Engineer: What surface does this nanobody cover on its target, a META domain-containing protein from Rhodobacterales?

Analyst: A patch of helix, strand and loop, where small nonpolar side chains and backbone lie beside acidic residues. The structures and binding changes discussed here are computed predictions, not experimental observations.

Engineer: The target sequence is: MPFMSKPPHFVPLVFSLWALLSGCQVDPAATLDSVVGPVWAAQTLDGTAFTAAATLHFSQDGKLSGKAPCNRYFGAVKFTGSDVAIGPLASTRMACEALDDEYRYLLALEDMTEVKLSLGQLILRDPAGRELTFKKQD

The starting nanobody, numbered sequentially along its chain, is: QVQLQESGGGLVQPGGSLRLSCAASGSDSPIRRMGWYRQPPGKQREWVATIRFDGSTRYADSVKGRFAISRDNAKNTVYLQMNDLKPEDTAVYYCNAKAGLEFSWGQGTQVTVSS

Predicted starting complex, target first:
Amino acid sequence: MPFMSKPPHFVPLVFSLWALLSGCQVDPAATLDSVVGPVWAAQTLDGTAFTAAATLHFSQDGKLSGKAPCNRYFGAVKFTGSDVAIGPLASTRMACEALDDEYRYLLALEDMTEVKLSLGQLILRDPAGRELTFKKQD
Amino acid sequence: QVQLQESGGGLVQPGGSLRLSCAASGSDSPIRRMGWYRQPPGKQREWVATIRFDGSTRYADSVKGRFAISRDNAKNTVYLQMNDLKPEDTAVYYCNAKAGLEFSWGQGTQVTVSS
């Protein structure tokens, strides 16, 4: 009765029994756990192949990092369900031939607000429905 | 927290114009991105336009060529000039800003396009 009179209780069911019974359970959080940890290689931007090399990695401590076409980059990230908030990105200052592709990539990444996995592909989507897609790097 | 205050909504005839303003205050971080969303009656909120600190802009297809977003970085204010308004532009218009990891919203201003 302690939680019935006030807020809607997300009673996180005490899973004290789950380890013993190994019942059929749906684990919705496992999909987001699959996003954090791997290094992701960029495949497409706005429906067009992204031929310059770029990688993206999310760490468990709310940080992201990667290699853009010319520079390493990093910033903060926050997940809320399928929503993602990406903070300002900082990068090293190397110039190279792919610097325009780097600007396109980093600006697009900072715009992303949604995250999902589909068929092993990481998909980030901005409010216009434009996508950055990635595959897991081996 | 960033606080946002919209103004400039109202009732206008089809083909008319309105200019929305949104002033931002209380930011601890640079406001790298500001923009406008709208929620038409009975529909989900939809994106309208975005402007970054460097002045670059993007627009929803439904408003390209009719709407223009601009910003005054010194005043932390974003504007939406809406021309050639149509009945389907009727919505509550929301300003938003992204500072750091926070995506802040204004209270909204009603735009009604009706004959």

What happens with the binder mutations arginine 33 to lysine, lysine 98 to arginine and leucine 101 to isoleucine?

Analyst: Arg33 in CDR1 forms a salt bridge with target Asp111. In CDR3, Lys98 hydrogen-bonds to the target backbone at Ile86 and Glu110, while Leu101 rests against Ala76, Val77 and Ala85 through Gly87. The combination is predicted to weaken binding, so the start remains the incumbent, our best so far. Without a reliable pose, these conservative changes cannot be told apart.

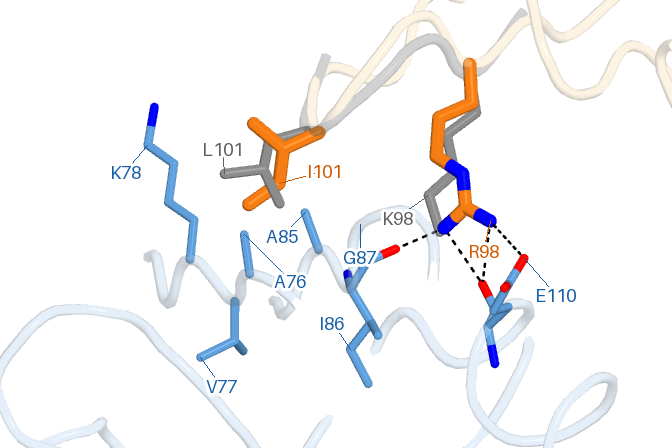
Binder mutations leucine 101 to isoleucine and lysine 98 to arginine near target Ala85, Ile86 and Glu110, with old side chains gray, new ones orange and target residues blue. Throughout, dashed lines are the polar contacts of just the one model drawn; a bond that most other predictions lack is treated as absent in the text.

Engineer: And arginine 33 to isoleucine alone?

Analyst: That removes the salt bridge to target Asp111. It is predicted to strengthen binding greatly and becomes the incumbent. Ile33 only grazes Asp111, but the binder shifts: its Leu101 and Glu102 reach target Lys78, the latter through a salt bridge, and its Phe103 meets Ala85. Losing the long arginine may let CDR3 settle closer.

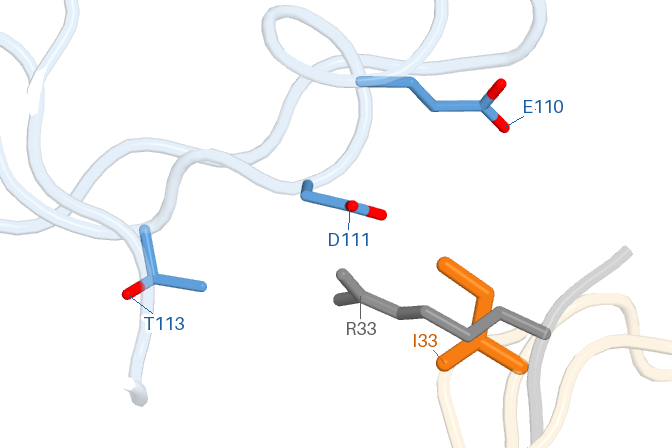
Arginine 33 to isoleucine, with target Glu110, Asp111 and Thr113.

Engineer: What about arginine 52 to aspartate with lysine 98 to arginine?

Analyst: Arg52 in CDR2 bonds to the backbone of target Leu107 and pairs with Asp111; Lys98 makes its backbone bonds. Predicted binding weakens sharply, and the incumbent stays. No dependable pose emerges. An aspartate facing an acidic helix would plausibly be repelled, though it is not tested alone.

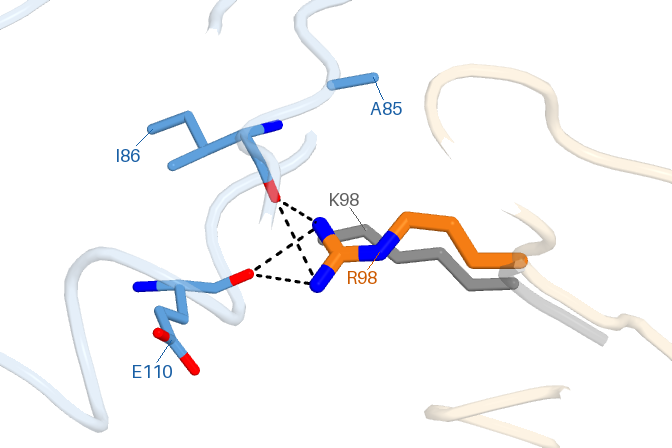
Lysine 98 to arginine, with target Ala85, Ile86 and Glu110.

Engineer: Suppose lysine 98 goes to threonine and glycine 100 to proline.

Analyst: Lys98 links target Ile86 and Glu110, and Gly100 brushes Gly87. This pair is predicted to weaken binding severely and is dropped. Its placement is uncertain. Threonine is probably too short for those backbone bonds, and proline could distort CDR3.

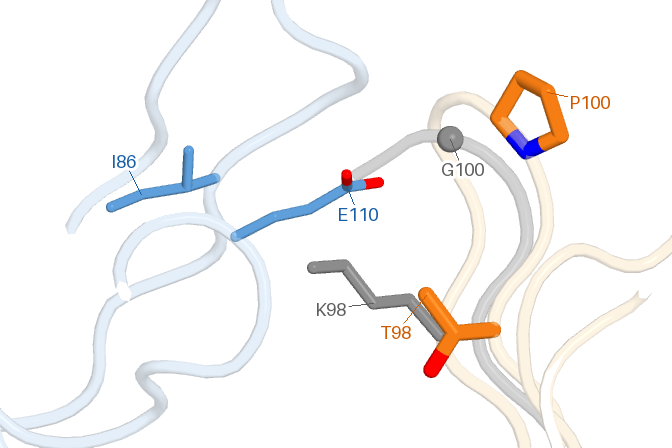
Lysine 98 to threonine and glycine 100 to proline, with the variant laid onto the earlier pose beside target Ile86 and Glu110.

Engineer: How does leucine 101 to valine fare?

Analyst: Leu101 lies against target Ala76, Val77, Lys78, Ala85 and Ile86. Valine is predicted to strengthen binding and is carried forward. It keeps all those neighbors except Ile86. A compact nonpolar side chain may fit this surface more easily, though the contacts alone don't explain the gain.

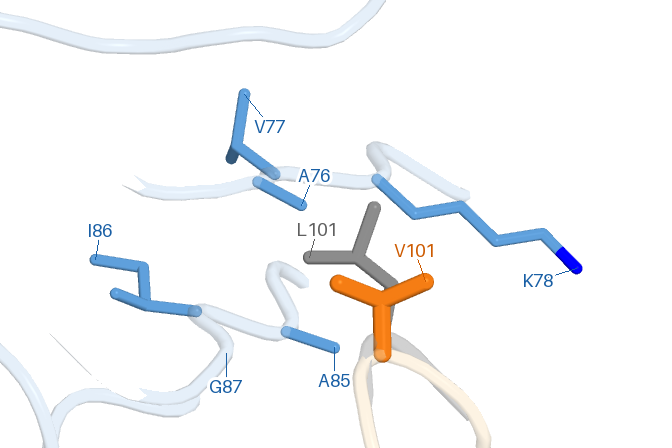
Leucine 101 to valine, with the old binder laid onto the new pose near target Ala76, Val77, Lys78 and Ala85.

Engineer: What of proline 30 to isoleucine, arginine 32 to tryptophan and serine 56 to isoleucine?

Analyst: Pro30 in CDR1 and Ser56 in CDR2 have no stable partners. Arg32 leans on target Pro88 and pairs with Glu110. Together the mutations are predicted to strengthen binding, giving a new incumbent. Trp32 spreads over Ile86, Gly87, Pro88 and Glu110, Ile56 meets Leu107, and Ile30 stays free. The pose shifts, and binder Arg52 gains a salt bridge to Glu110. Added nonpolar burial probably helps, but no single mutation can be credited.

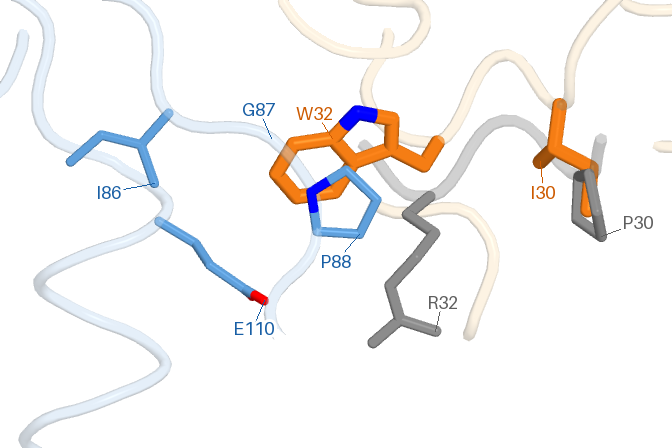
Arginine 32 to tryptophan and proline 30 to isoleucine, with target Ile86, Gly87, Pro88 and Glu110.

Engineer: And lysine 98 to asparagine with phenylalanine 103 to glutamate?

Analyst: Lys98 still bonds to the target backbone, and binder Phe103 sits against Ala85. The prediction is much weaker binding, so neither is kept. The variant has no trustworthy pose. Asparagine lacks lysine's reach and charge, while glutamate replaces a nonpolar ring with an acid; either could be responsible.

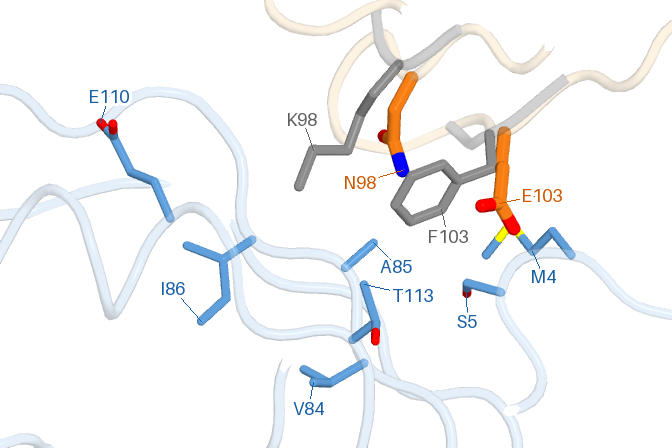
Lysine 98 to asparagine and phenylalanine 103 to glutamate, with the variant laid onto the earlier pose near target Ala85, Ile86 and Glu110.

Engineer: What follows from glycine 100 to alanine and glutamate 102 to asparagine?

Analyst: Gly100 skims target Ile86 through Pro88, and Glu102 forms a salt bridge with Lys78. Predicted binding is essentially unchanged, and the incumbent stands. Ala100 skims the same residues, while Asn102 hydrogen-bonds to Lys78, suggesting that the charge pair is dispensable.

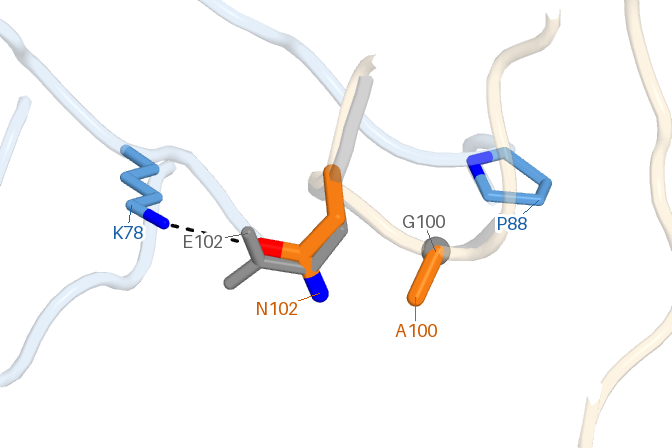
Glycine 100 to alanine and glutamate 102 to asparagine, with target Lys78 and Pro88.

Engineer: What does lysine 98 to arginine do by itself?

Analyst: Lysine's partners remain the backbone of target Ile86 and Glu110. The swap is predicted to leave binding about the same, so lysine stays. Arginine makes both bonds in a shifted pose, so either long, positive donor seems to serve. That casts suspicion on its companion mutations in the earlier variants, although their backgrounds differ.

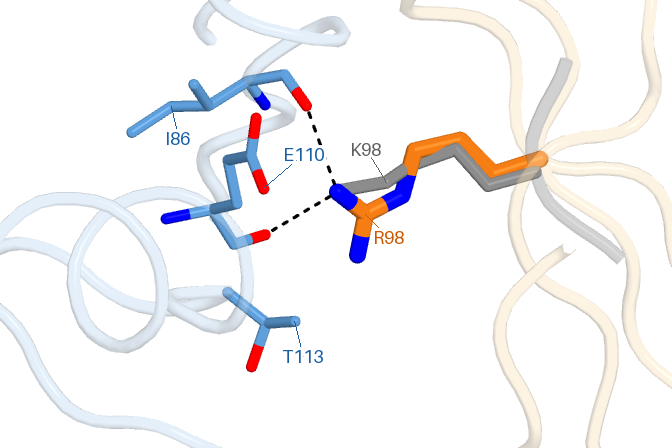
Lysine 98 to arginine, with target Ile86, Glu110 and Thr113.

Engineer: How about arginine 58 to glutamine?

Analyst: Arg58 in CDR2 forms salt bridges with target Asp111 and Asp126, but lies near the like-charged Arg130. Glutamine is predicted to weaken binding and is set aside. It retains just a hydrogen bond to Asp111. In this pose, losing the bridges apparently costs more than relieving the repulsion returns.

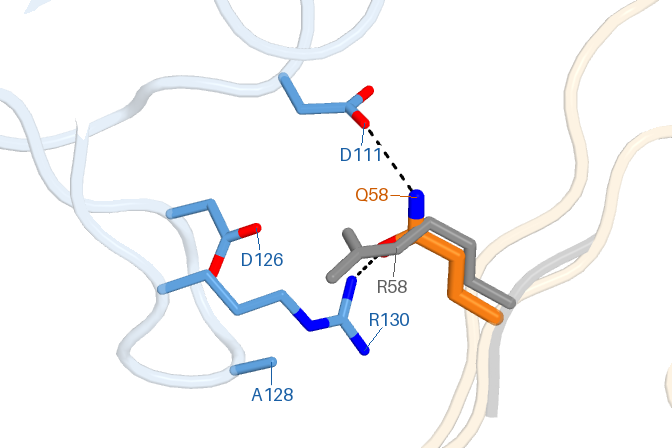
Arginine 58 to glutamine, with target Asp111, Asp126 and Arg130.

Engineer: And isoleucine 33 to leucine with glycine 100 to tyrosine?

Analyst: Both make only glancing contact, Ile33 with target Glu110 and Asp111, Gly100 with Ile86 through Pro88. Weaker binding is predicted, and the incumbent holds. Leu33 has no lasting partner, Tyr100 reaches Ala76, and the shifted binder loses Trp32's contact with Gly87. The bulky tyrosine may displace it, though leucine could contribute.

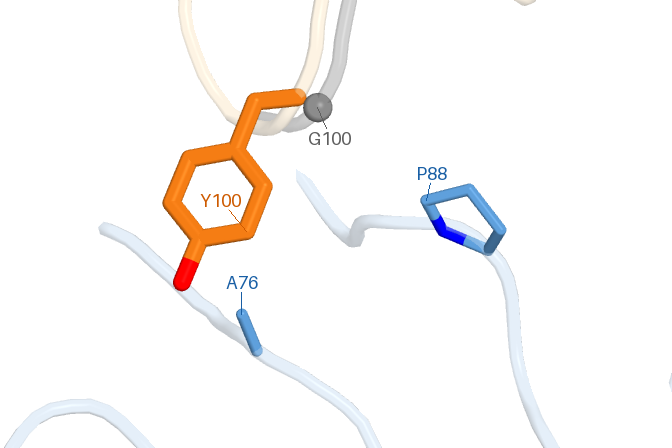
Glycine 100 to tyrosine, with target Ala76 and Pro88.

Engineer: What happens with isoleucine 56 to arginine and arginine 58 to glycine?

Analyst: Ile56 rests on target Leu107, and Arg58 bridges to Asp111 and Asp126 near Arg130. This variant is predicted to strengthen binding and takes over as incumbent. Arg56 lies against target Tyr103, while Gly58 grazes Leu107. The binder moves: its framework Tyr37 and Arg45 gain Ala128, Trp47 trades Pro127 and Ala128 for Arg130, and Val101 leaves Ala76. Glycine may allow a repositioning that glutamine does not, or Arg56 may drive the gain.

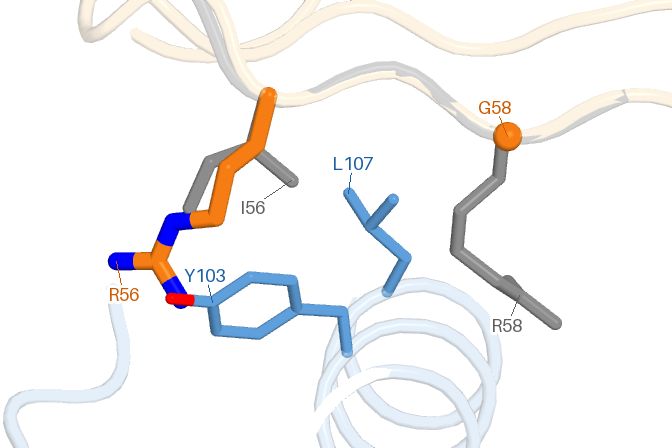
Arginine 58 to glycine and isoleucine 56 to arginine, with the old binder laid onto the new pose near target Tyr103 and Leu107.

Engineer: Consider tryptophan 32 to histidine, isoleucine 33 to alanine and arginine 56 to serine.

Analyst: Trp32 covers target Gly87, Pro88 and Glu110, Ile33 brushes Glu110 and Asp111, and Arg56 meets Tyr103. The set is predicted to weaken binding substantially and is discarded. His32 keeps only Pro88, Ala33 grazes Glu110, and Ser56 loses touch. Binder Thr50 stops packing against Asp111, although Tyr37 gains a hydrogen bond to Asp126. The smaller side chains probably bury too little surface.

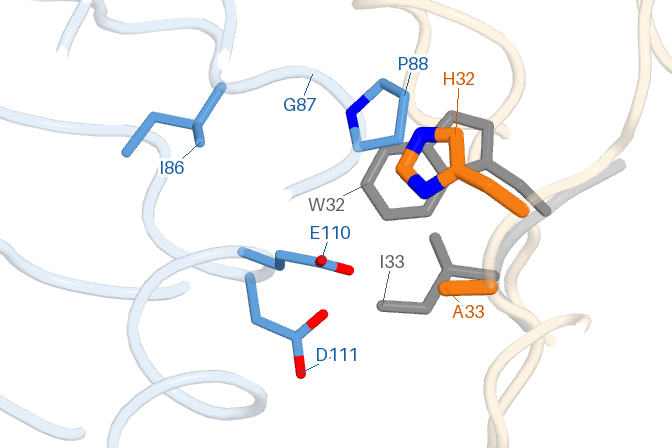
Tryptophan 32 to histidine and isoleucine 33 to alanine, with target Gly87, Pro88, Glu110 and Asp111.

Engineer: And threonine 57 to valine?

Analyst: Thr57 in CDR2 makes marginal contact with target Leu107. No appreciable change in binding is predicted, so threonine remains. The similarly shaped valine sits just as loosely, suggesting that the hydroxyl matters little.

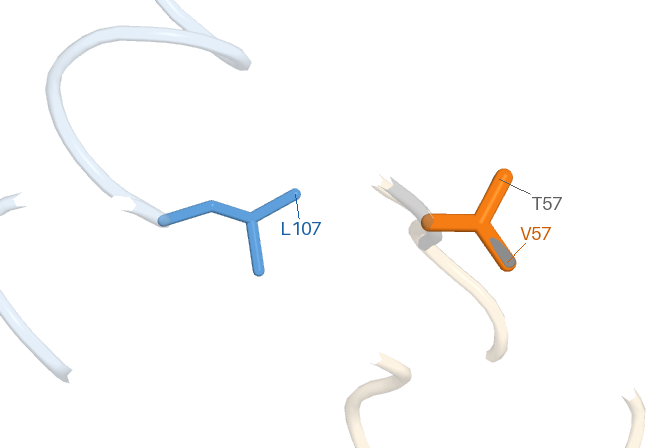
Threonine 57 to valine, with target Leu107.

Engineer: What about serine 29 to phenylalanine, isoleucine 33 to arginine and phenylalanine 103 to leucine?

Analyst: Ser29 in CDR1 has no regular partner, Ile33 skims the acidic pair, and binder Phe103 now rests on target Asp111 and Thr113. Binding is predicted to weaken greatly, leaving the incumbent in place. Arg33 forms salt bridges with Glu110 and Asp111 and bonds to Leu107's backbone, yet Trp32 loses its packing. Leu103 only grazes Thr113 and Pro127, and Phe29 stays unengaged. Arginine may crowd out the tryptophan, though the smaller leucine could also cost contact.

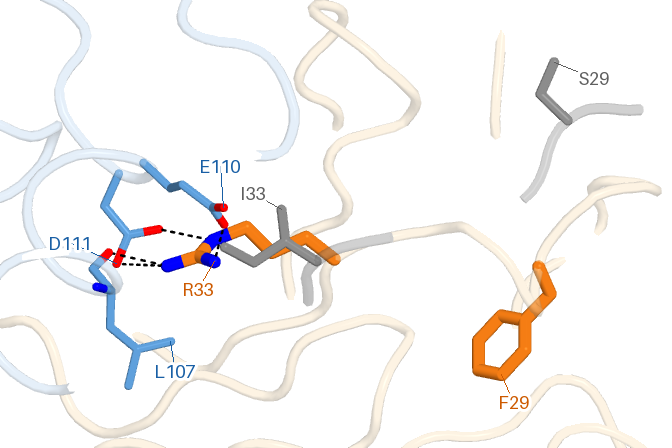
Isoleucine 33 to arginine and serine 29 to phenylalanine, with target Leu107, Glu110 and Asp111.

Engineer: Which design is best overall?

Analyst: The one carrying Ile30, Trp32, Ile33, Arg56, Gly58 and Val101. It is predicted to bind far more strongly than the start, with a confidently modelled interface.

Its sequence is: QVQLQESGGGLVQPGGSLRLSCAASGSDSIIWIMGWYRQPPGKQREWVATIRFDGRTGYADSVKGRFAISRDNAKNTVYLQMNDLKPEDTAVYYCNAKAGVEFSWGQGTQVTVSS

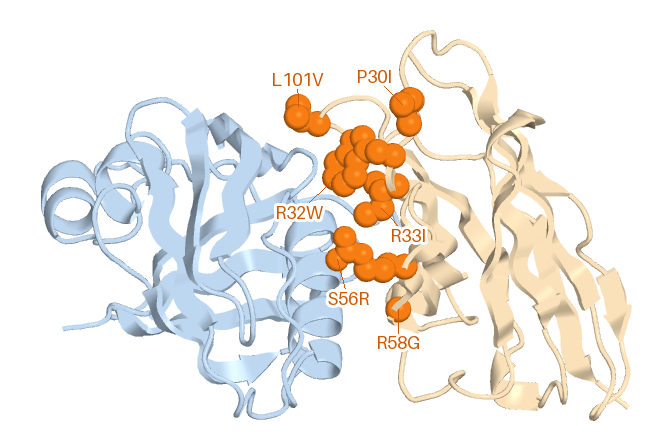
The final complex, with the target pale blue, the binder pale orange and side chains that differ from the start as orange spheres.

Engineer: So what does this target want from a binder?

Analyst: The predictions favor a long, positive donor at binder position 98 for the backbone of target Ile86 and Glu110, a broad aromatic at 32 over Gly87 and Pro88, and compact nonpolar residues at 33 and 101. Along the target's helical surface, they favor Arg52 pairing with Glu110, Thr50 and Phe103 against Asp111, and Arg56 on Tyr103, combined with Gly58. Framework Tyr37, Arg45, Trp47 and Trp105 cover the target's Pro127, Ala128 and Arg130.

They disfavor arginine at 33, despite its salt bridges, and glutamine replacing Arg58. Less certainly, since these changes come in combinations, they argue against short side chains at 98, acids at 52 or 103, proline or tyrosine at 100, and shrinking 32, 33 and 56 together.